# Side-chain changes in a minibinder against a bacterial DUF7768 protein

The site on this bacterial DUF7768 domain-containing protein posed a problem of mixed chemistry. Its helices exposed aromatic and aliphatic side chains among lysines, arginines and acidic residues, so a binder had to cover a greasy surface without stranding the charges around it.

Target sequence: MLFEKPTSELPVVFTAQSKLHFYCRDAICEFVFNQGAVPVNPFRLYEYFLGDRVDRDLIRQANNNLIRKCDALWVFGETIADGVLFEILYAKKLKMPVKFYTVDSRVELIKEVSVKKLKFEEEVYTSTGLKHKELIEQITDQ

Starting binder, 85 residues: EDWEELIRSLSQEEILELLEQLADAGERDLAEAILRYIFNADPPAFFRLFLRIDDDNDELLDIFYMVYDNRSDSDDDDFFDDIDD

Predicted complex (target, then binder):
Amino acid sequence: MLFEKPTSELPVVFTAQSKLHFYCRDAICEFVFNQGAVPVNPFRLYEYFLGDRVDRDLIRQANNNLIRKCDALWVFGETIADGVLFEILYAKKLKMPVKFYTVDSRVELIKEVSVKKLKFEEEVYTSTGLKHKELIEQITDQ
Amino acid sequence: EDWEELIRSLSQEEILELLEQLADAGERDLAEAILRYIFNADPPAFFRLFLRIDDDNDELLDIFYMVYDNRSDSDDDDFFDDIDD
């Protein structure tokens, strides 16, 4: 066979992280590549680097578009922030696989974690009106 | 607005049905305004509606995402303040 069509598609994953872990974004992206996937990380693409230079509504729309085009959502950080929780629930509505990892600025310290070990920031409980067990039930795969 | 009083009188199930009808009718701006009102007035109610929407309703899912992600119109972000300083 003289011709091959060298098409190779790696899974594309949306990397969900709180802004508190902004400085971990490079390690997160490196970790995803090491797992054989392509990272889509808004903090590496445009968030907070563009500041007020682009309409925030366009940035929000871009995040929405990117989540919908990814094959999976991977969450980094054991303590789930309010915005990250919403992205998890959104991904589940979209039938996307979801995985959970620790977060660190050093790639070798990022490890997969069980949903049962997750914690939530305090404002998650007040904003959702849900208790810890209920939140875990909503996050757990069907 | 006239619809705010109506929304306060409706059950959560009635609100969800209304939102689904508005999305189907292409009344996206009104659906967004209602959801923003609900989120600002009662965030737990917003989340309960979100959990109950039909997974197949792509338009309504999109509206929920945009309302949630646009929950703050202020440009204040603790991270940007830390970086710029």

The binder faced the site with its fourth and fifth helices, the loop between them and an acidic tail. All structures and binding outcomes here were computational estimates, and none was measured. Each variant was built on and compared with the working design, the best one up to that point.

## Phenylalanine 50 to lysine, aspartate 62 to asparagine

This pair of changes was computed to be strongly unfavorable. Binder Phe50 had rested against target Phe86, Leu89, Tyr90 and Lys93, while binder Asp62 hydrogen-bonded to target Asn64. The variant could not be placed reliably. A lysine would bring positive charge into a mostly nonpolar patch beside another lysine, a plausible cause, though the changes were not separated.

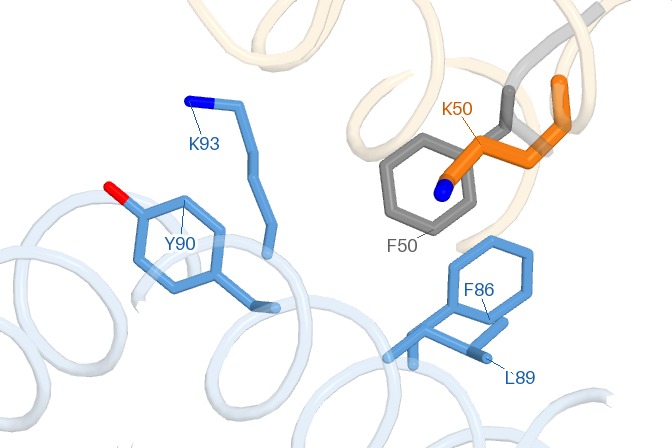
Phenylalanine 50 to lysine beside target Phe86, Leu89, Tyr90 and Lys93, with the old side chain gray, the new one orange and target residues blue. These views use one predicted model apiece and draw its polar contacts as dashes; the text counts only contacts that most of the models share.

## Leucine 61 to tryptophan, aspartate 78 to serine

The computed effect of these changes was unfavorable. Binder Leu61 had touched target Lys93, whereas binder Asp78 had no lasting partner. No dependable binding mode emerged, perhaps because the indole was too bulky for the leucine's place.

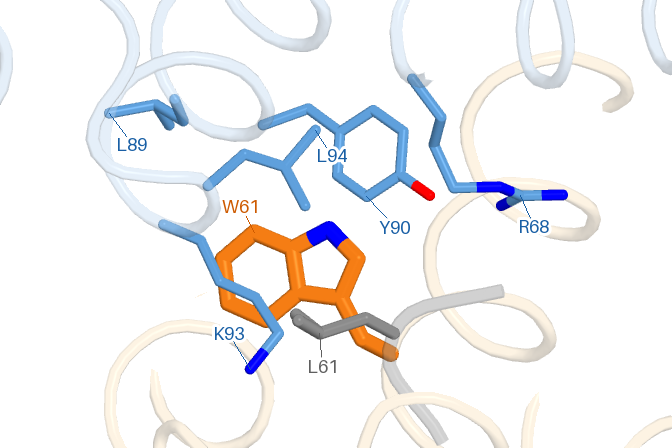
Leucine 61 to tryptophan near target Arg68, Tyr90, Lys93 and Leu94.

## Isoleucine 53 to valine, asparagine 70 to lysine

Together these were computed to be favorable, and the variant became the working design. Binder Val53 kept the backbone hydrogen bond to target Lys93, which needs no particular side chain. Binder Lys70 gave up the asparagine's hydrogen bond and contact with target Arg60 and found no consistent replacement. The contacts did not explain the gain.

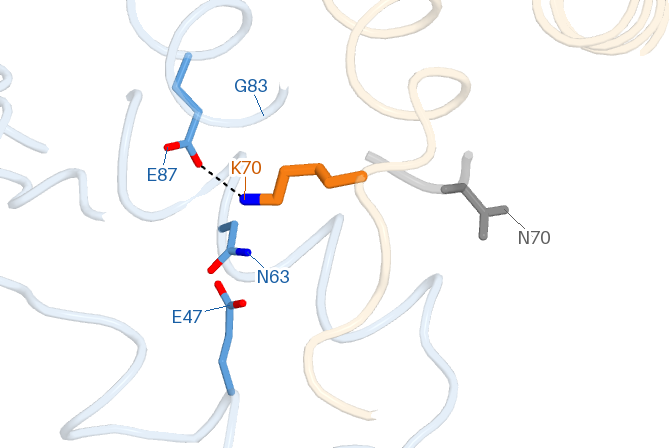
Asparagine 70 to lysine, with the earlier binder overlaid and target Glu47, Asn63, Gly83 and Glu87 shown.

## Aspartate 73 to tyrosine, phenylalanine 80 to isoleucine

These changes were computed to be neutral and were not kept. Binder Asp73 had grazed target Lys19, and binder Phe80 had lain against target Lys19, Phe22 and Tyr48. Neither replacement held a contact, although binder Tyr65 gained one with target Arg60. That part of the tail apparently contributed little.

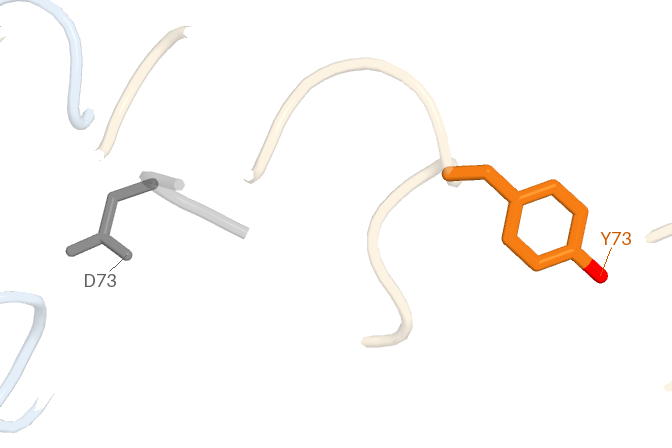
Aspartate 73 to tyrosine, with the earlier binder overlaid and no target residue close enough to draw.

## Leucine 51 to lysine, tyrosine 65 to glycine

This variant was computed to be highly unfavorable, and its position on the target was uncertain. Binder Leu51 had touched target Gln138 and bonded through its backbone to target Lys93. Binder Tyr65 had covered target Asn64, Ile67, Phe86 and Tyr90. Glycine removes that cover and tends to weaken helices, while lysine replaces a nonpolar group with a charge; either could have been responsible.

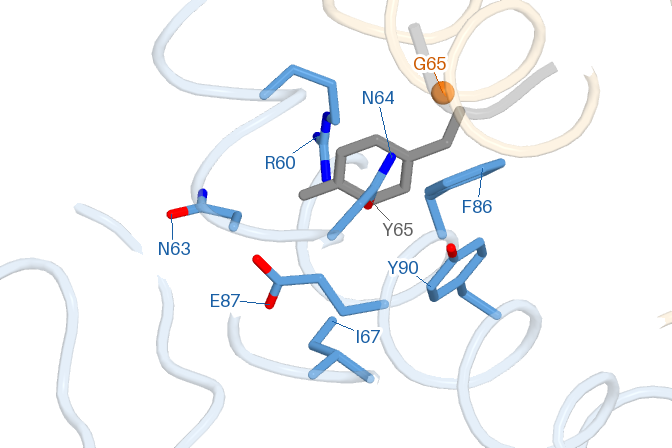
Tyrosine 65 to glycine beside target Asn64, Ile67, Phe86 and Tyr90.

## Aspartate 69 to glutamine, serine 74 to glycine

The pair was computed to be favorable and was carried forward. Binder Gln69 exchanged the aspartate's salt bridge with target Arg60 for a backbone hydrogen bond and close packing against it. Binder position 74 had no regular partner before or after. Binder Leu51 also gained contact with target Leu89, while binder Asp73 approached the like-charged target Asp57. Glutamine's greater helix preference may have helped, but neither change was isolated.

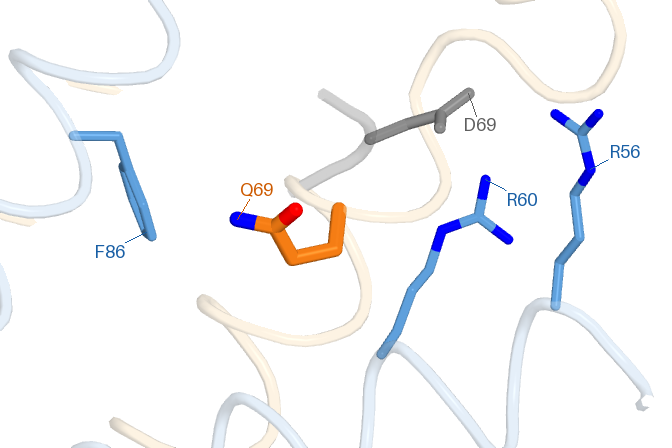
Aspartate 69 to glutamine near target Arg56, Arg60 and Phe86.

## Proline 43 to lysine, methionine 66 to phenylalanine

These changes were computed to be unfavorable. Binder Lys43 kept the proline's contact with target Ser127 and added a salt bridge to target Glu123. Binder Phe66, however, met target Asp57 where methionine had lain along target Arg60 and Gln61, and binder Asp58 lost its salt bridge to target Arg68. The flexible methionine may have suited those long polar side chains better than a rigid ring.

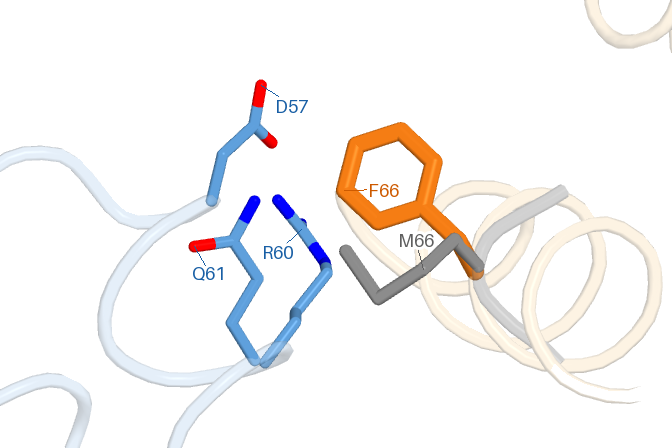
Methionine 66 to phenylalanine near target Asp57, Arg60 and Gln61.

## Phenylalanine 50 to tyrosine, arginine 52 to valine

The outcome was computed to be markedly unfavorable. Binder Tyr50 hydrogen-bonded to the backbone of target Phe86 and Tyr90 but no longer packed against Tyr90, and binder Phe47 lost contact with target Leu89. Binder position 52 only brushed target Lys93 in either form. Fitting the hydroxyl may have cost more in nonpolar packing than its bonds repaid, although the valine could also have contributed.

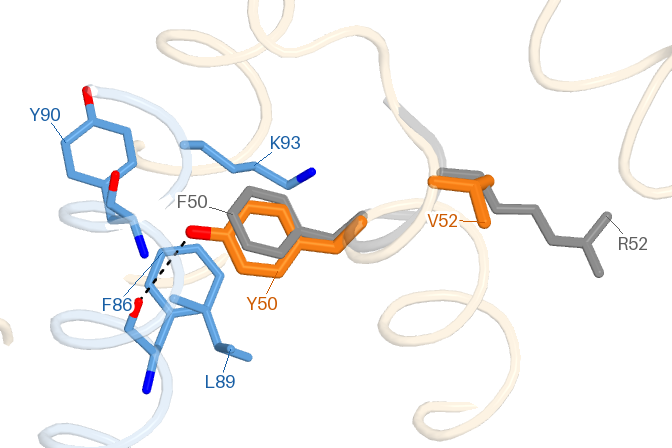
Phenylalanine 50 to tyrosine and arginine 52 to valine, with target Phe86, Leu89, Tyr90 and Lys93.

## Leucine 61 to tryptophan, aspartate 73 to glutamate

This combination was computed to be strongly unfavorable. Binder Trp61 left target Lys93 for target Asn64, Phe86 and Tyr90, and binder Glu73 added a salt bridge with target Arg56 to the existing one with Arg60. The binder shifted, and its Phe50 lost both contact with target Tyr90 and a backbone bond to target Lys93. Both tryptophan 61 variants fared worse, consistent with crowding.

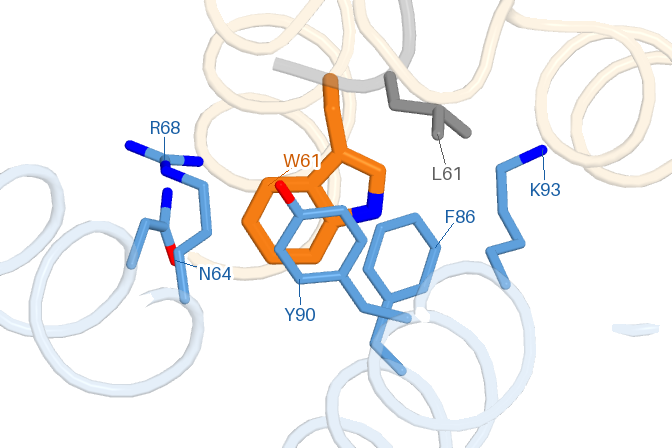
Leucine 61 to tryptophan among target Asn64, Phe86, Tyr90 and Lys93.

## Phenylalanine 50 to histidine, tyrosine 68 to leucine

A large unfavorable effect was computed for these changes, with no trustworthy placement of the binder. Histidine offered a smaller, more polar ring to the patch that binder Phe50 had covered. Binder Tyr68 had touched target Gly83 and Phe86 and hydrogen-bonded to the backbone of target Asp82, a bond leucine's side chain cannot make. Either loss could have mattered.

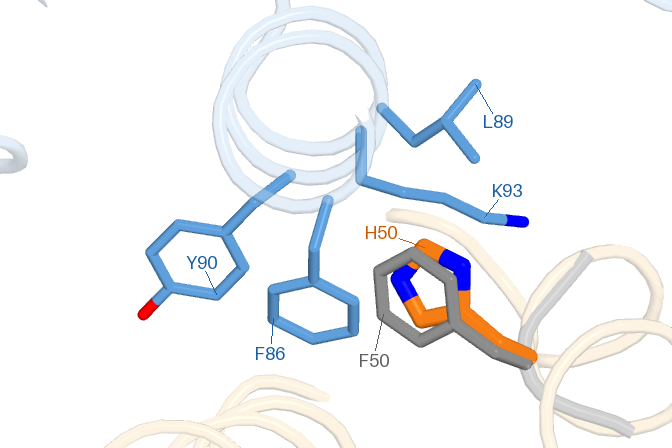
Phenylalanine 50 to histidine, overlaid on target Phe86, Leu89, Tyr90 and Lys93.

## Phenylalanine 46 to tryptophan, phenylalanine 47 to glutamine

These were computed to be very unfavorable. Binder Phe46 had only skimmed target Phe86, but binder Phe47 had spanned target Phe86, Leu89, Ser127 and Thr128. The modelled arrangement became unreliable, possibly because glutamine could not replace that broad ring surface.

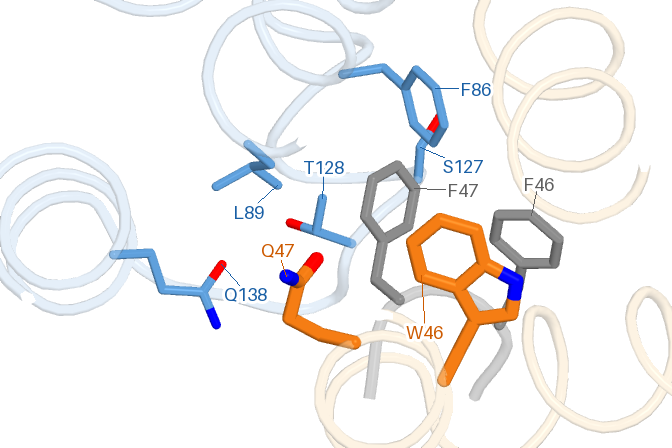
Phenylalanine 46 to tryptophan and phenylalanine 47 to glutamine near target Phe86, Leu89, Ser127 and Thr128.

## Phenylalanine 47 to serine, aspartate 73 to glutamate

The computed result was strongly unfavorable. The binder had no well-defined position, so whether its Glu73 preserved the salt bridge to target Arg60 was unknown. Serine, like glutamine, removed the ring at binder position 47, which suggested a need for aromatic bulk there.

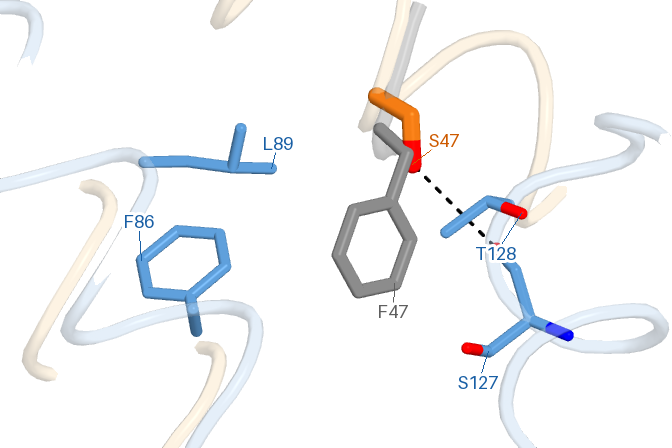
Phenylalanine 47 to serine beside target Phe86, Leu89, Ser127 and Thr128.

## Phenylalanine 47 to tyrosine, aspartate 55 to serine

These changes were computed to be favorable and entered the working design. Binder Tyr47 stayed against target Leu89, Ser127 and Thr128, though not Phe86. Binder Ser55 traded the aspartate's salt bridges with target Lys93 and Lys95 for a hydrogen bond to the Lys93 backbone. Binder Asp56 took over the pairing with Lys95, and binder Tyr68 gained a bond to target Asp82, while binder Phe50 lost its backbone bond to Lys93. Keeping a ring while rearranging the loop's polar contacts may explain the result, but credit could not be divided.

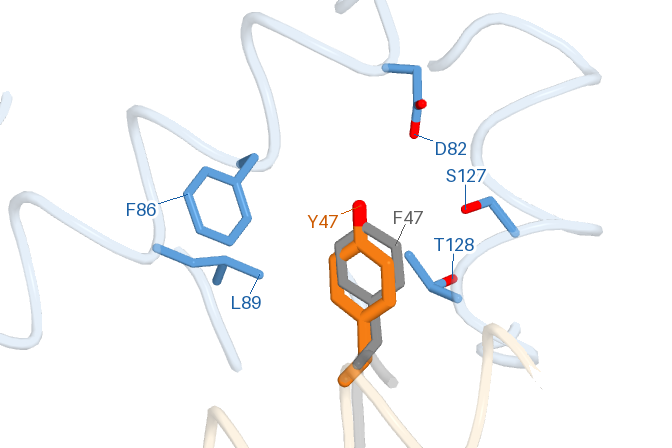
Phenylalanine 47 to tyrosine with target Phe86, Leu89, Ser127 and Thr128.

## Isoleucine 83 to valine, aspartate 84 to glutamate

The computed effect was essentially neutral, and the working design stood. Binder Ile83 had made only glancing contact with target Lys19, and neither new residue engaged the target, as might be expected of conservative changes near a loose chain end.

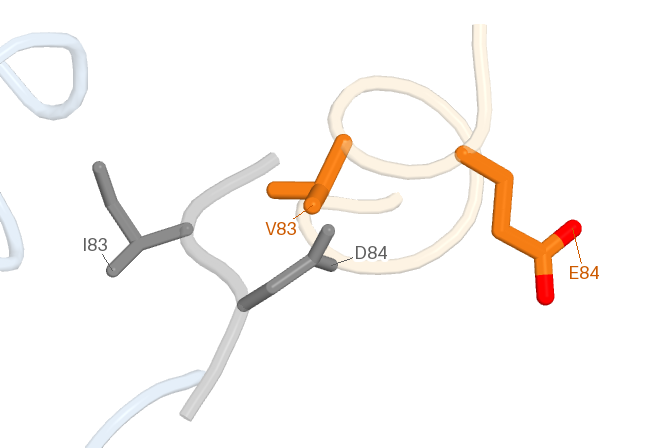
Isoleucine 83 to valine and aspartate 84 to glutamate, with the earlier binder overlaid and no target residue within drawing range.

## Tyrosine 65 to methionine, phenylalanine 79 to leucine

This variant was computed to be sharply unfavorable. Binder Met65 still reached target Asn64, Phe86 and Tyr90 but exchanged target Ile67 for Glu87. Binder Leu79 lost the phenylalanine's contact with Glu87 and merely grazed target Leu20. The binder moved, separating its Tyr47 from target Ser127 and its Ser55 from target Lys93. A flexible chain at position 65 may have located the helix less well than a flat ring.

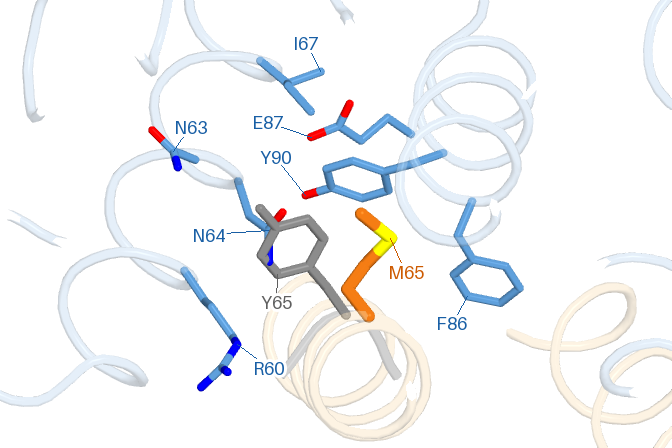
Tyrosine 65 to methionine among target Asn64, Ile67, Phe86, Glu87 and Tyr90.

## Phenylalanine 50 to leucine, tyrosine 65 to leucine

The double change was computed to be strongly unfavorable. Binder Leu50 retained only target Phe86, losing Leu89, Tyr90 and Lys93, and binder Leu65 fell short of target Ile67. The binder shifted and its loop lost bonds to target Lys93 and Lys95. Hydrophobicity alone seemed insufficient without the rings' reach and shape.

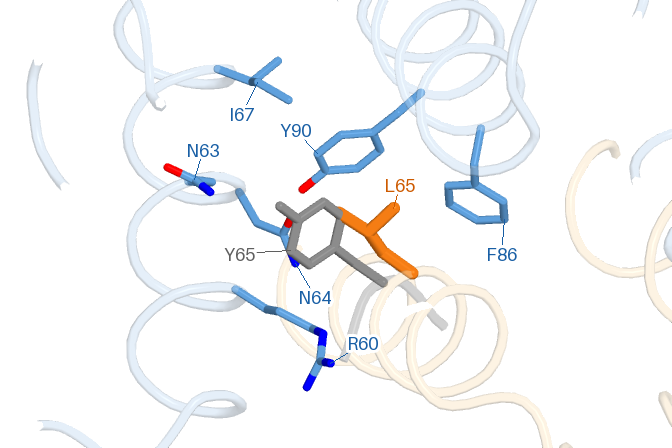
Tyrosine 65 to leucine beside target Asn64, Ile67, Phe86 and Tyr90.

## Serine 9 to arginine, aspartate 85 to asparagine

These changes were computed to make little difference and were dropped. Neither binder position held a target contact before or after. The binder moved and its tail gained contacts with target Lys19 and Phe22, without evident benefit.

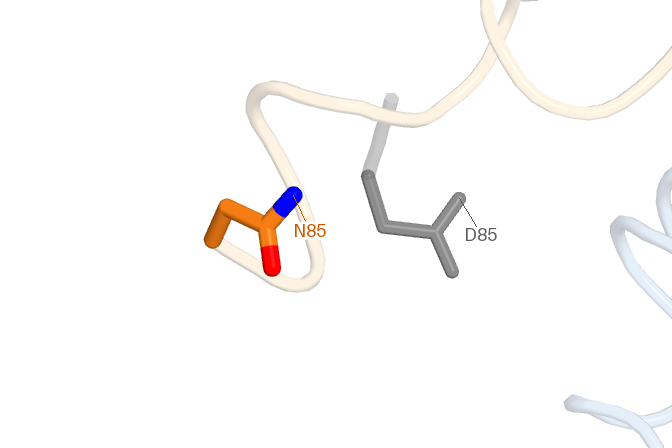
Aspartate 85 to asparagine, with the earlier binder overlaid and no target residue near enough to show.

## Aspartate 62 to proline, aspartate 77 to glutamate

The pair was computed to be highly unfavorable. Binder Pro62 lost the aspartate's hydrogen bond to target Asn64, and binder Glu77 lost a marginal contact with target Arg60. The binder shifted, breaking its loop's bonds to target Lys93 and Lys95. Both variants lacking Asp62 did poorly, so its carboxylate may have mattered, and proline can also distort a helix.

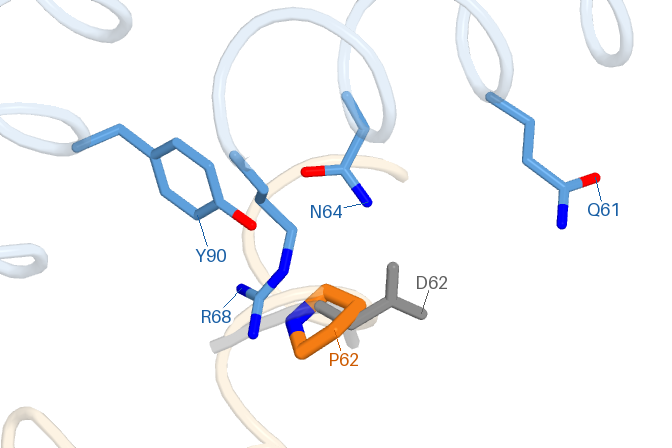
Aspartate 62 to proline near target Gln61, Asn64, Arg68 and Tyr90.

## Tyrosine 68 to histidine, phenylalanine 79 to leucine

This variant was computed to be about neutral and was not adopted. Despite a shift of the binder, its His68 kept a hydrogen bond to target Asp82 and contact with target Phe86, though it lost the bonds to the target backbone. Binder Leu79 again left target Glu87. Its tolerance here suggested that methionine 65 had caused the earlier loss.

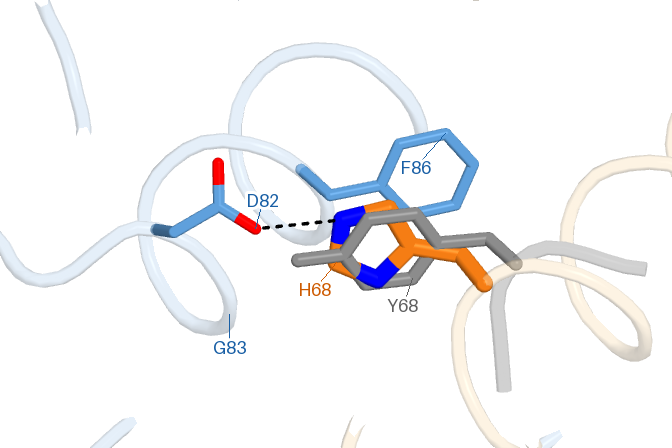
Tyrosine 68 to histidine beside target Asp82, Gly83 and Phe86.

## The resulting design and what the site wanted

The best design overall combined phenylalanine 47 to tyrosine, isoleucine 53 to valine, aspartate 55 to serine, aspartate 69 to glutamine, asparagine 70 to lysine and serine 74 to glycine. It was computed to be far more favorable than the start, with a confidently predicted interface in which binder Lys70 now paired with target Asp57.

Final sequence: EDWEELIRSLSQEEILELLEQLADAGERDLAEAILRYIFNADPPAFYRLFLRVDSDNDELLDIFYMVYQKRSDGDDDDFFDDIDD

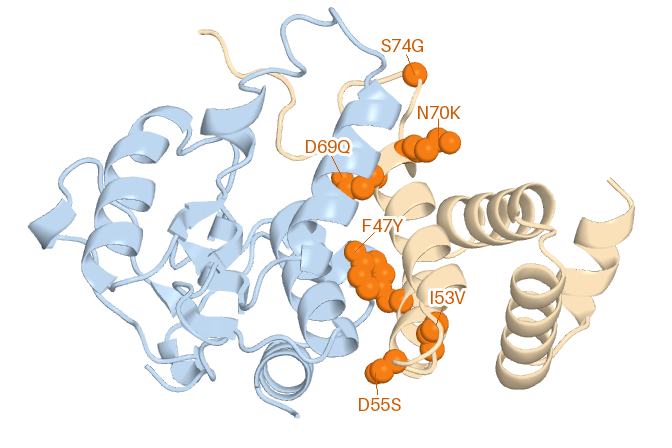
The whole final complex, with the target pale blue, the binder pale orange and side chains that differ from the start as orange spheres.

Although every change was tested in a pair, the predictions consistently favored aromatic cover of the target's Ile67, Phe86, Leu89 and Tyr90 patch. That meant phenylalanine at binder position 50, tyrosine at 65, and tyrosine or phenylalanine at 47, reaching toward target Ser127 and Thr128. Position 68 accepted a ring able to hydrogen-bond to target Asp82, either tyrosine or histidine.

Around this core, the predictions favored keeping binder Leu51, Leu61 and Met66 for packing, Asp62 opposite target Asn64, and a loop that hydrogen-bonded to target Lys93. They disfavored variants with nonaromatic residues at binder positions 47 or 65, any tested replacement at 50, tryptophan at 61 or proline at 62. Extra salt bridges did not make up for disturbed packing, and reshuffling the tail's contacts offered little predicted gain.